# Side-chain changes in a minibinder against an Lpp-LpqN domain-containing protein

The target was an Lpp-LpqN domain-containing protein from Streptomycetaceae.

Target sequence: MSTDEIRAIELLSRVSYGRVATSMRAMPFVAPARHIVSDGRVLLRMHRGLGYHRACNGSVVAYGADNFNSGSEHLWSVQFTGTAEIVEPTEEELAAFGPEPEAVDDEAFTPVFMRIEPQFVTVHALDYASETPGTRTAPPSVRRHLHHVA

Starting binder sequence: PEKLSDEEIRERARDILRRLSEAQSKGDFDKMLELGEEMEELASRSKNPKLAKFVLDIFFAKVLLWFVTWGPIFGLSIGQLAKFFSPN

A model of the two together, with the target as the first chain:
Amino acid sequence: MSTDEIRAIELLSRVSYGRVATSMRAMPFVAPARHIVSDGRVLLRMHRGLGYHRACNGSVVAYGADNFNSGSEHLWSVQFTGTAEIVEPTEEELAAFGPEPEAVDDEAFTPVFMRIEPQFVTVHALDYASETPGTRTAPPSVRRHLHHVA
Amino acid sequence: PEKLSDEEIRERARDILRRLSEAQSKGDFDKMLELGEEMEELASRSKNPKLAKFVLDIFFAKVLLWFVTWGPIFGLSIGQLAKFFSPN
């Protein structure tokens, strides 16, 4: 596992939610998901009734998470790709996801779980300058790290 | 144009993805469009339809996710995103 992959896994462990995006050029979508990190893999929990899992299963997807709403001066974003597969989580993994919502809109929540092995990992960082009081802040700088497996 | 081996396709796709990440860090949307054209041309030179689809799927999924995450910060519009997903 590379330095970038290690950093990405560490950052993903700090947050609970992200967004999954599909590659379907005719019908692209982005959907939220609850995630955990288990054994260097990312597991997602989604509501089965929304049907997003059908579009993702067996397909290349992108997944990403960030800390943009944290209030921190050091913002980050992790994004990666991989093939999503529907899986059954272990008891330990189920516990790590924590409580489920009771309902989504008018429908009782029914979970579906997917696994992604991260590939082509990118970590972006925004660093605000904490400089002279009363001046316009410097624009954030963004750095990236690219890792991939073909 | 001459067809490429699977290894050559993977190697060139990795370079395109590296350059995509560079363009994304700068919000350089014109470069991202150019790289999309490069990836489509590369995919057309593959003898392996599954590999061709794979490299395109990686590229456009990364673009979509990046755009929804970072697009507003760089001042990009929904119309610009549509250029990646319009036919032709």

All structures here were predicted, and every verdict on binding was computed from their interfaces rather than measured.

## 1. F60L

With F60L introduced, the predicted verdict for binding was impairment relative to the starting design, which remained the reference. F60, in the binder's third helix, had rested against the target's loop residue R25. The mutant could not be placed on the target with confidence, so its contacts are unknown. An aromatic ring offers arginine a broad face and a possible cation–π interaction, which leucine probably could not replace.

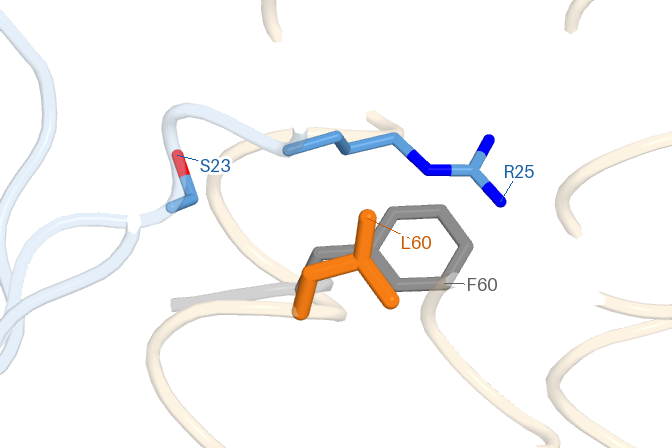
F60L near target S23 and R25, with the old side chain in gray, the new one in orange and target residues in blue. The close-ups each come from a single predicted structure, whose polar contacts are dashed; the description keeps to bonds found in a majority of the models.

## 2. E22L + D57Q + L64Y

The mutant E22L + D57Q + L64Y was computed to be strongly affinity-reducing. In the reference, E22 of the binder's first helix formed a salt bridge with target R144. In the third helix, D57 hydrogen-bonded to target S23, and L64 lay against target A21 and V30.

No reliable complex emerged. The changes removed two negative charges and put a bulky ring on a small hydrophobic patch, and any of them could have been responsible.

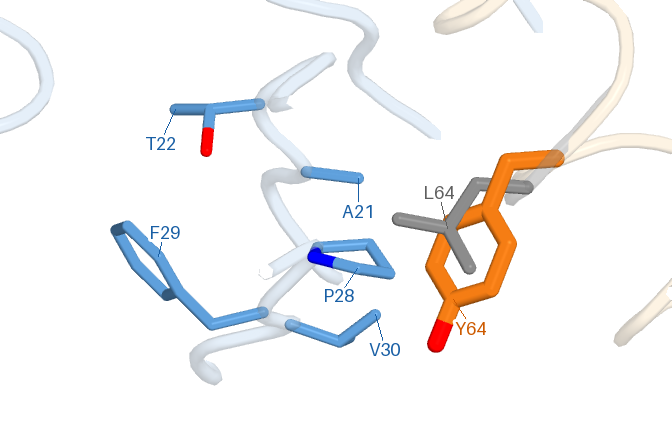
L64Y beside target A21, P28, F29 and V30.

## 3. A61R + K62Q + L64F

Under A61R + K62Q + L64F, predicted binding was far worse. All three positions lay in the binder's third helix. A61 had fitted against target S23 and A62, while K62 had hydrogen-bonded to target T122 and the backbone of target F120.

The mutant's placement was too uncertain to interpret. Arginine in place of alanine may have crowded the interface, as may phenylalanine at 64, but neither was tested alone.

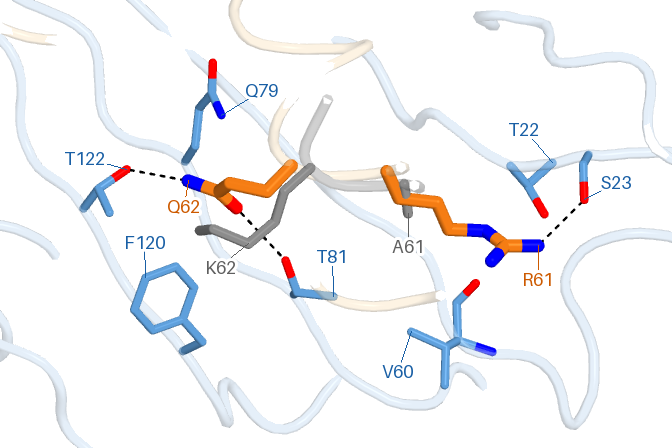
A61R and K62Q among target S23, V60, T81, F120 and T122.

## 4. I58K

Introducing I58K brought a large predicted impairment. I58, in the binder's third helix, had packed against the ring of target F120, and the lysine mutant had no dependable docking position. The likely problem was a charge at a hydrophobic contact, since lysine is costly to strip of water unless a partner compensates.

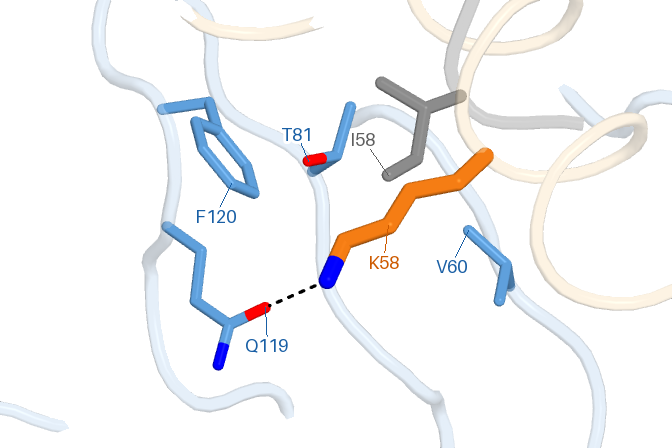
I58K with target V60, T81, Q119 and F120.

## 5. W66E

The mutant W66E was classified as roughly affinity-neutral in the predictions and was not kept. The tryptophan, in the binder's third helix, had only grazed target Q79, whereas glutamate packed against it. Nearby, binder I58 traded target F120 for V60, and binder K62 lost its hydrogen bond to the F120 backbone. Gains and losses apparently balanced, suggesting that the large ring had contributed little here.

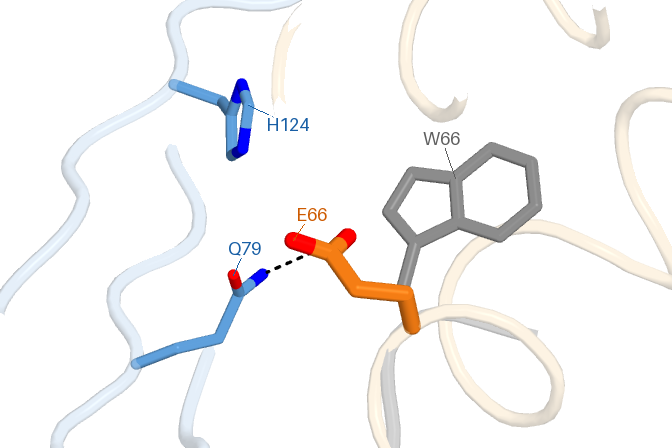
W66E near target Q79 and H124.

## 6. R18K + E40K + L64Q

Under R18K + E40K + L64Q, modelled binding was much worse. R18 in the binder's first helix had touched target L146, and E40 in the second had formed a salt bridge with target R25.

The mutant yielded no trustworthy arrangement. E40K plausibly turned attraction into repulsion, while L64Q put a polar amide against target A21 and V30. Every mutant altering L64 had fared badly, but each carried other changes that could share the blame.

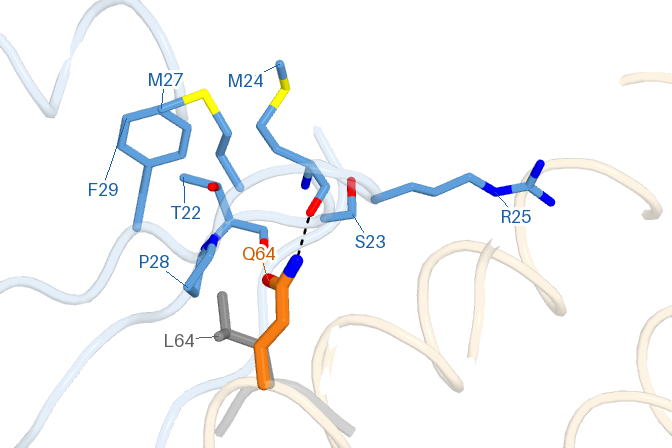
L64Q near target S23, M24, R25 and P28.

## 7. L65E

With L65E introduced, the predicted verdict was a large improvement, and this mutant became the reference. L65, in the binder's third helix, had packed on target A21, A62, Y63 and Q79. Glutamate kept most of that packing, reached target G64, and added a salt bridge to target R19 and a hydrogen bond to target Q79. Binder K62 also gained hydrogen bonds to Q79.

The site apparently suited a side chain with a nonpolar stem and a charged tip. Leucine could cover the small residues but offered nothing to the polar groups beside them.

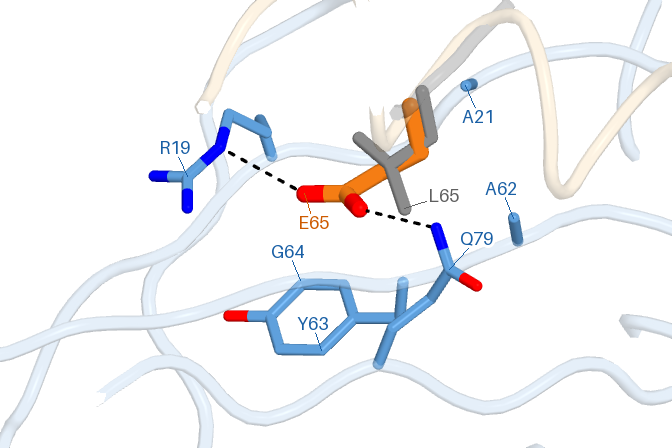
L65E among target R19, A21, A62, G64 and Q79.

## 8. K26Y + D30P + F60M

The mutant K26Y + D30P + F60M was predicted to be affinity-reducing against the new reference. Y26, in the binder's first helix, reached target S141, where lysine had made no lasting contact. Position 30, in the second helix, stayed off the target. M60 only brushed target R25, and binder F84 lost a backbone hydrogen bond to that arginine.

The looser contact with R25 agreed with F60L in suggesting a preference for the ring, although proline may also have disturbed its helix.

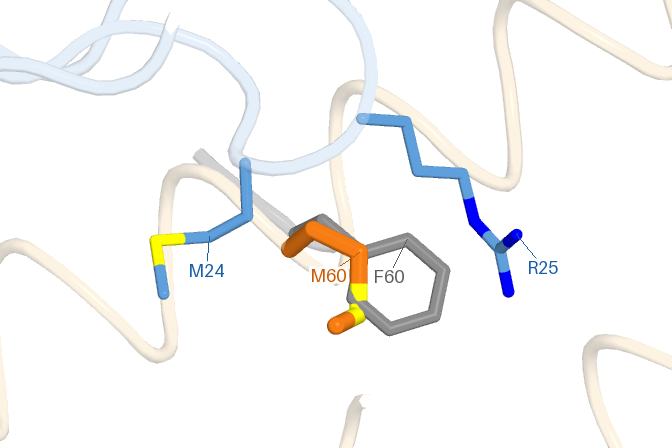
F60M beside target M24 and R25.

## 9. S25I

Under S25I, computed binding was far worse. S25, in the binder's first helix, had lightly touched target H124, P140 and R144. Isoleucine packed on H124, but binder A61 lost contact with target S23, and binder K62 lost its hydrogen bond to the target F120 backbone. The branched side chain may have nudged the binder out of position, at a cost its new packing did not repay.

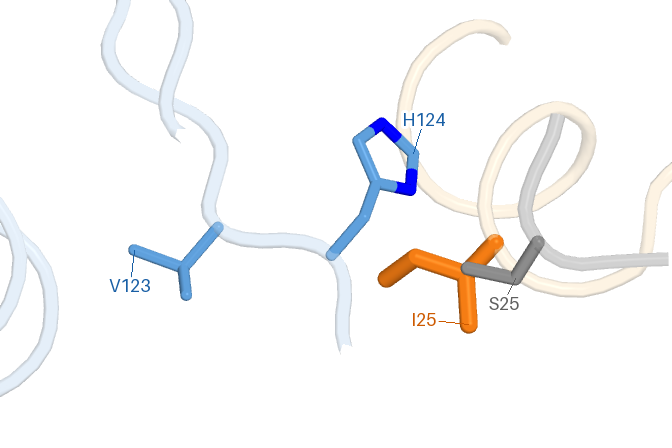
S25I next to target V123 and H124.

## 10. F74V

Introducing F74V led to a large predicted impairment. Neither residue at this position in the binder's third helix made steady contact with the target. Elsewhere, binder T69 lost contact with target R19, and binder E65 gained packing on target Q79. These small shifts did not explain so large an effect. The phenylalanine may have supported the binder's own fold.

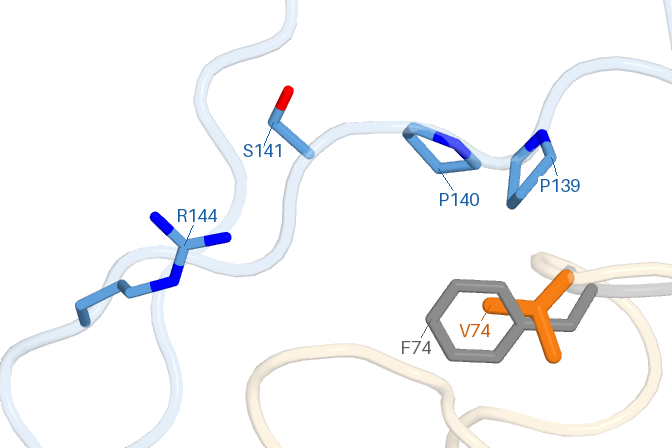
F74V with target P139, P140, S141 and R144.

## 11. F54L + I58M + K62N

The mutant F54L + I58M + K62N came out as about affinity-neutral in the model, leaving the reference unchanged. Along the binder's third helix, L54 kept the contact with target V60. M58 retained target T81 and exchanged F120 for V60 and Q119. N62 preserved the hydrogen bonds to target Q79 but lost lysine's contacts with T81 and F120.

Methionine seemed more tolerable at 58 than lysine had been, consistent with a hydrophobic site. A neutral total could still conceal opposing effects.

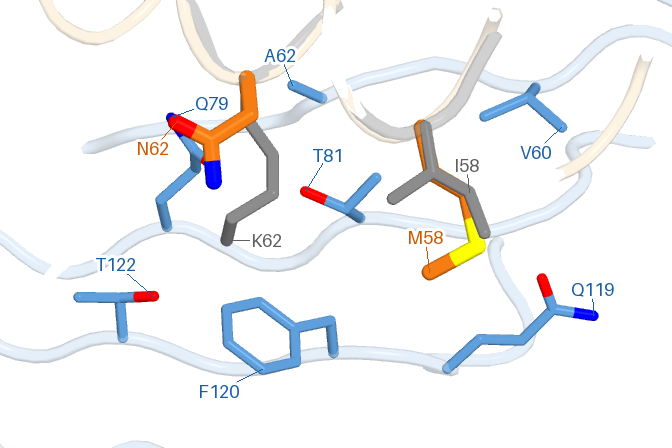
K62N and I58M among target V60, Q79, T81, Q119 and F120.

## 12. K62N

Under K62N alone, predicted binding was better, and the change joined L65E in the reference. Lysine had hydrogen-bonded to target Q79 and the F120 backbone. Asparagine instead hydrogen-bonded to target T81 and packed on T81 and F120. Binder Q24 gained a hydrogen bond to target H124, while binder S21 lost one to target T122.

A short, neutral amide may have fitted these strands at less cost than a long, charged side chain. The comparison also implied that F54L, I58M or both had masked its benefit in the preceding mutant.

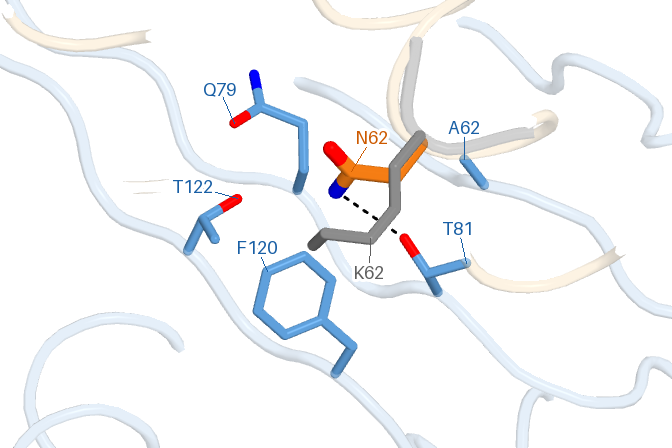
K62N near target Q79, T81, F120 and T122.

## 13. S77H

With S77H introduced, the predicted verdict was essentially no change, and the reference stayed as it was. This binder position lay in a loop, and neither serine nor histidine engaged the target steadily, which probably explained the tolerance.

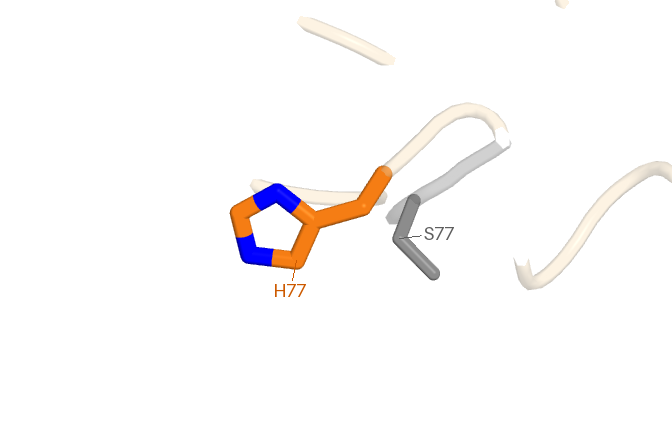
S77H, with no target residue close enough to be drawn.

## 14. I58M + W70F + I73L

The mutant I58M + W70F + I73L was classified as affinity-reducing in the predictions. In the binder's third helix, M58 kept the same partners as isoleucine. F70 retained packing on target F68, S77, H124 and L126, but lost tryptophan's contact with A125 and its hydrogen bond to S77. I73 had packed on target F68 and L126, whereas L73 merely skimmed L126.

Binder Q24 and N62 also lost their hydrogen bonds to target H124 and T81, respectively. Looser packing at 73 was a plausible cause, though no change was isolated.

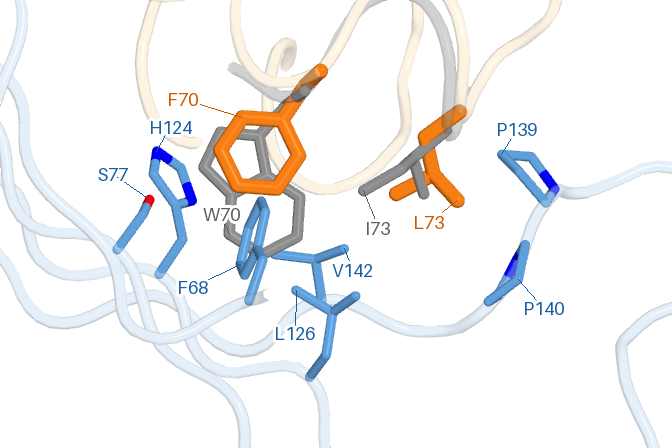
W70F and I73L near target F68, S77, H124 and L126.

## 15. D30E + W70M + S77H

Under D30E + W70M + S77H, modelled binding was better, and all three changes entered the reference. Binder positions 30 and 77 remained off the target. M70 packed on target S77, H124 and L126, giving up F68, A125 and the hydrogen bond to S77. Farther along the interface, binder L56 gained contact with target R25, binder F60 reached target M24, and binder D57 hydrogen-bonded to target S23.

Tryptophan's hydrogen bond was evidently dispensable. Flexible methionine may have let the helix settle against the target's loop more readily than either ring did. S77H had been neutral alone, but the effects of W70M and D30E could not be separated.

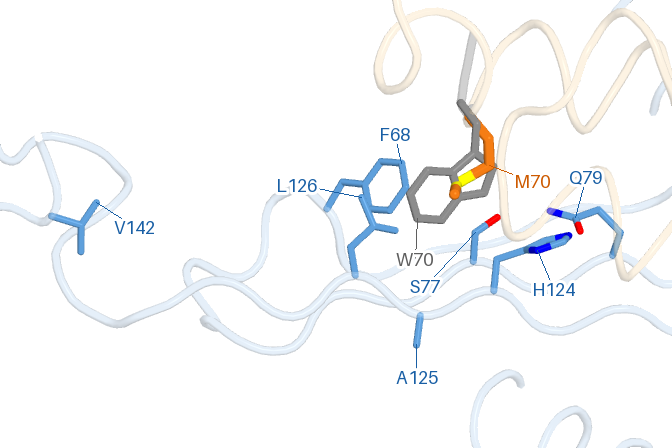
W70M with target F68, S77, H124 and L126.

## 16. L56R

Introducing L56R gave a predicted impairment, so leucine was retained. L56, in the binder's third helix, had packed on target R25, which the new arginine hardly touched. Binder D57 lost its hydrogen bond to target S23, and binder F60 and V63 lost contact with target M24. Repulsion between the arginines probably loosened the binder's hold on this loop.

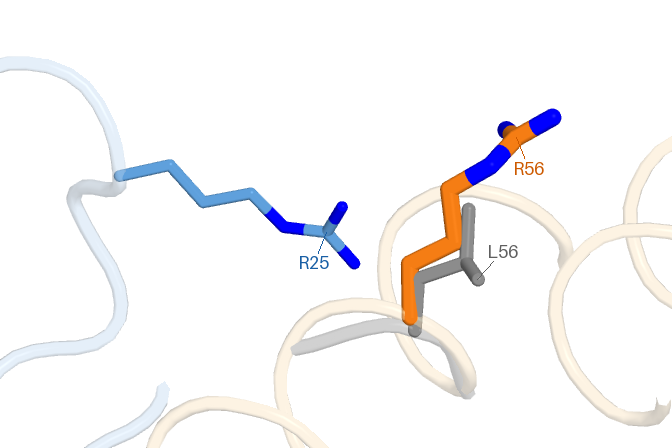
L56R beside target R25.

## What the predictions favored for this target

The best design was mutant 15, carrying D30E + K62N + L65E + W70M + S77H. It had a confidently modelled interface and far better predicted binding than the starting design.

Final binder sequence: PEKLSDEEIRERARDILRRLSEAQSKGDFEKMLELGEEMEELASRSKNPKLAKFVLDIFFANVLEWFVTMGPIFGLHIGQLAKFFSPN

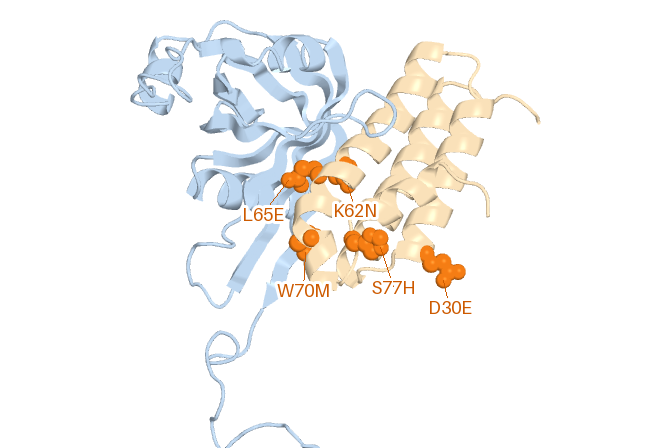
The whole final complex, with the target in pale blue, the binder in pale orange and side chains that differ from the start as orange spheres.

The binder's third helix carried most of the interface. Against the target's strands, the predictions favored glutamate at binder 65, paired with target R19 and Q79, and asparagine at 62, paired with target T81. Hydrophobic binder residues surrounded these polar contacts: F54 and I58 near target V60, with I58 also on F120; L64 on target A21 and V30; and M70 and I73 near target L126. Binder 61 remained a small alanine, although the evidence for keeping A61 and L64 came only from combined changes.

At the target's S23–R25 loop, the favored binder offered an aromatic F60, a nonpolar L56 and acidic E40 and D57, while its fourth helix covered target M24.

The predictions argued against positive charge at binder 56 or 58, and possibly 40, and against replacing the small S25 with a bulky branched residue. They also favored keeping binder F74, even though it made no steady contact with the target.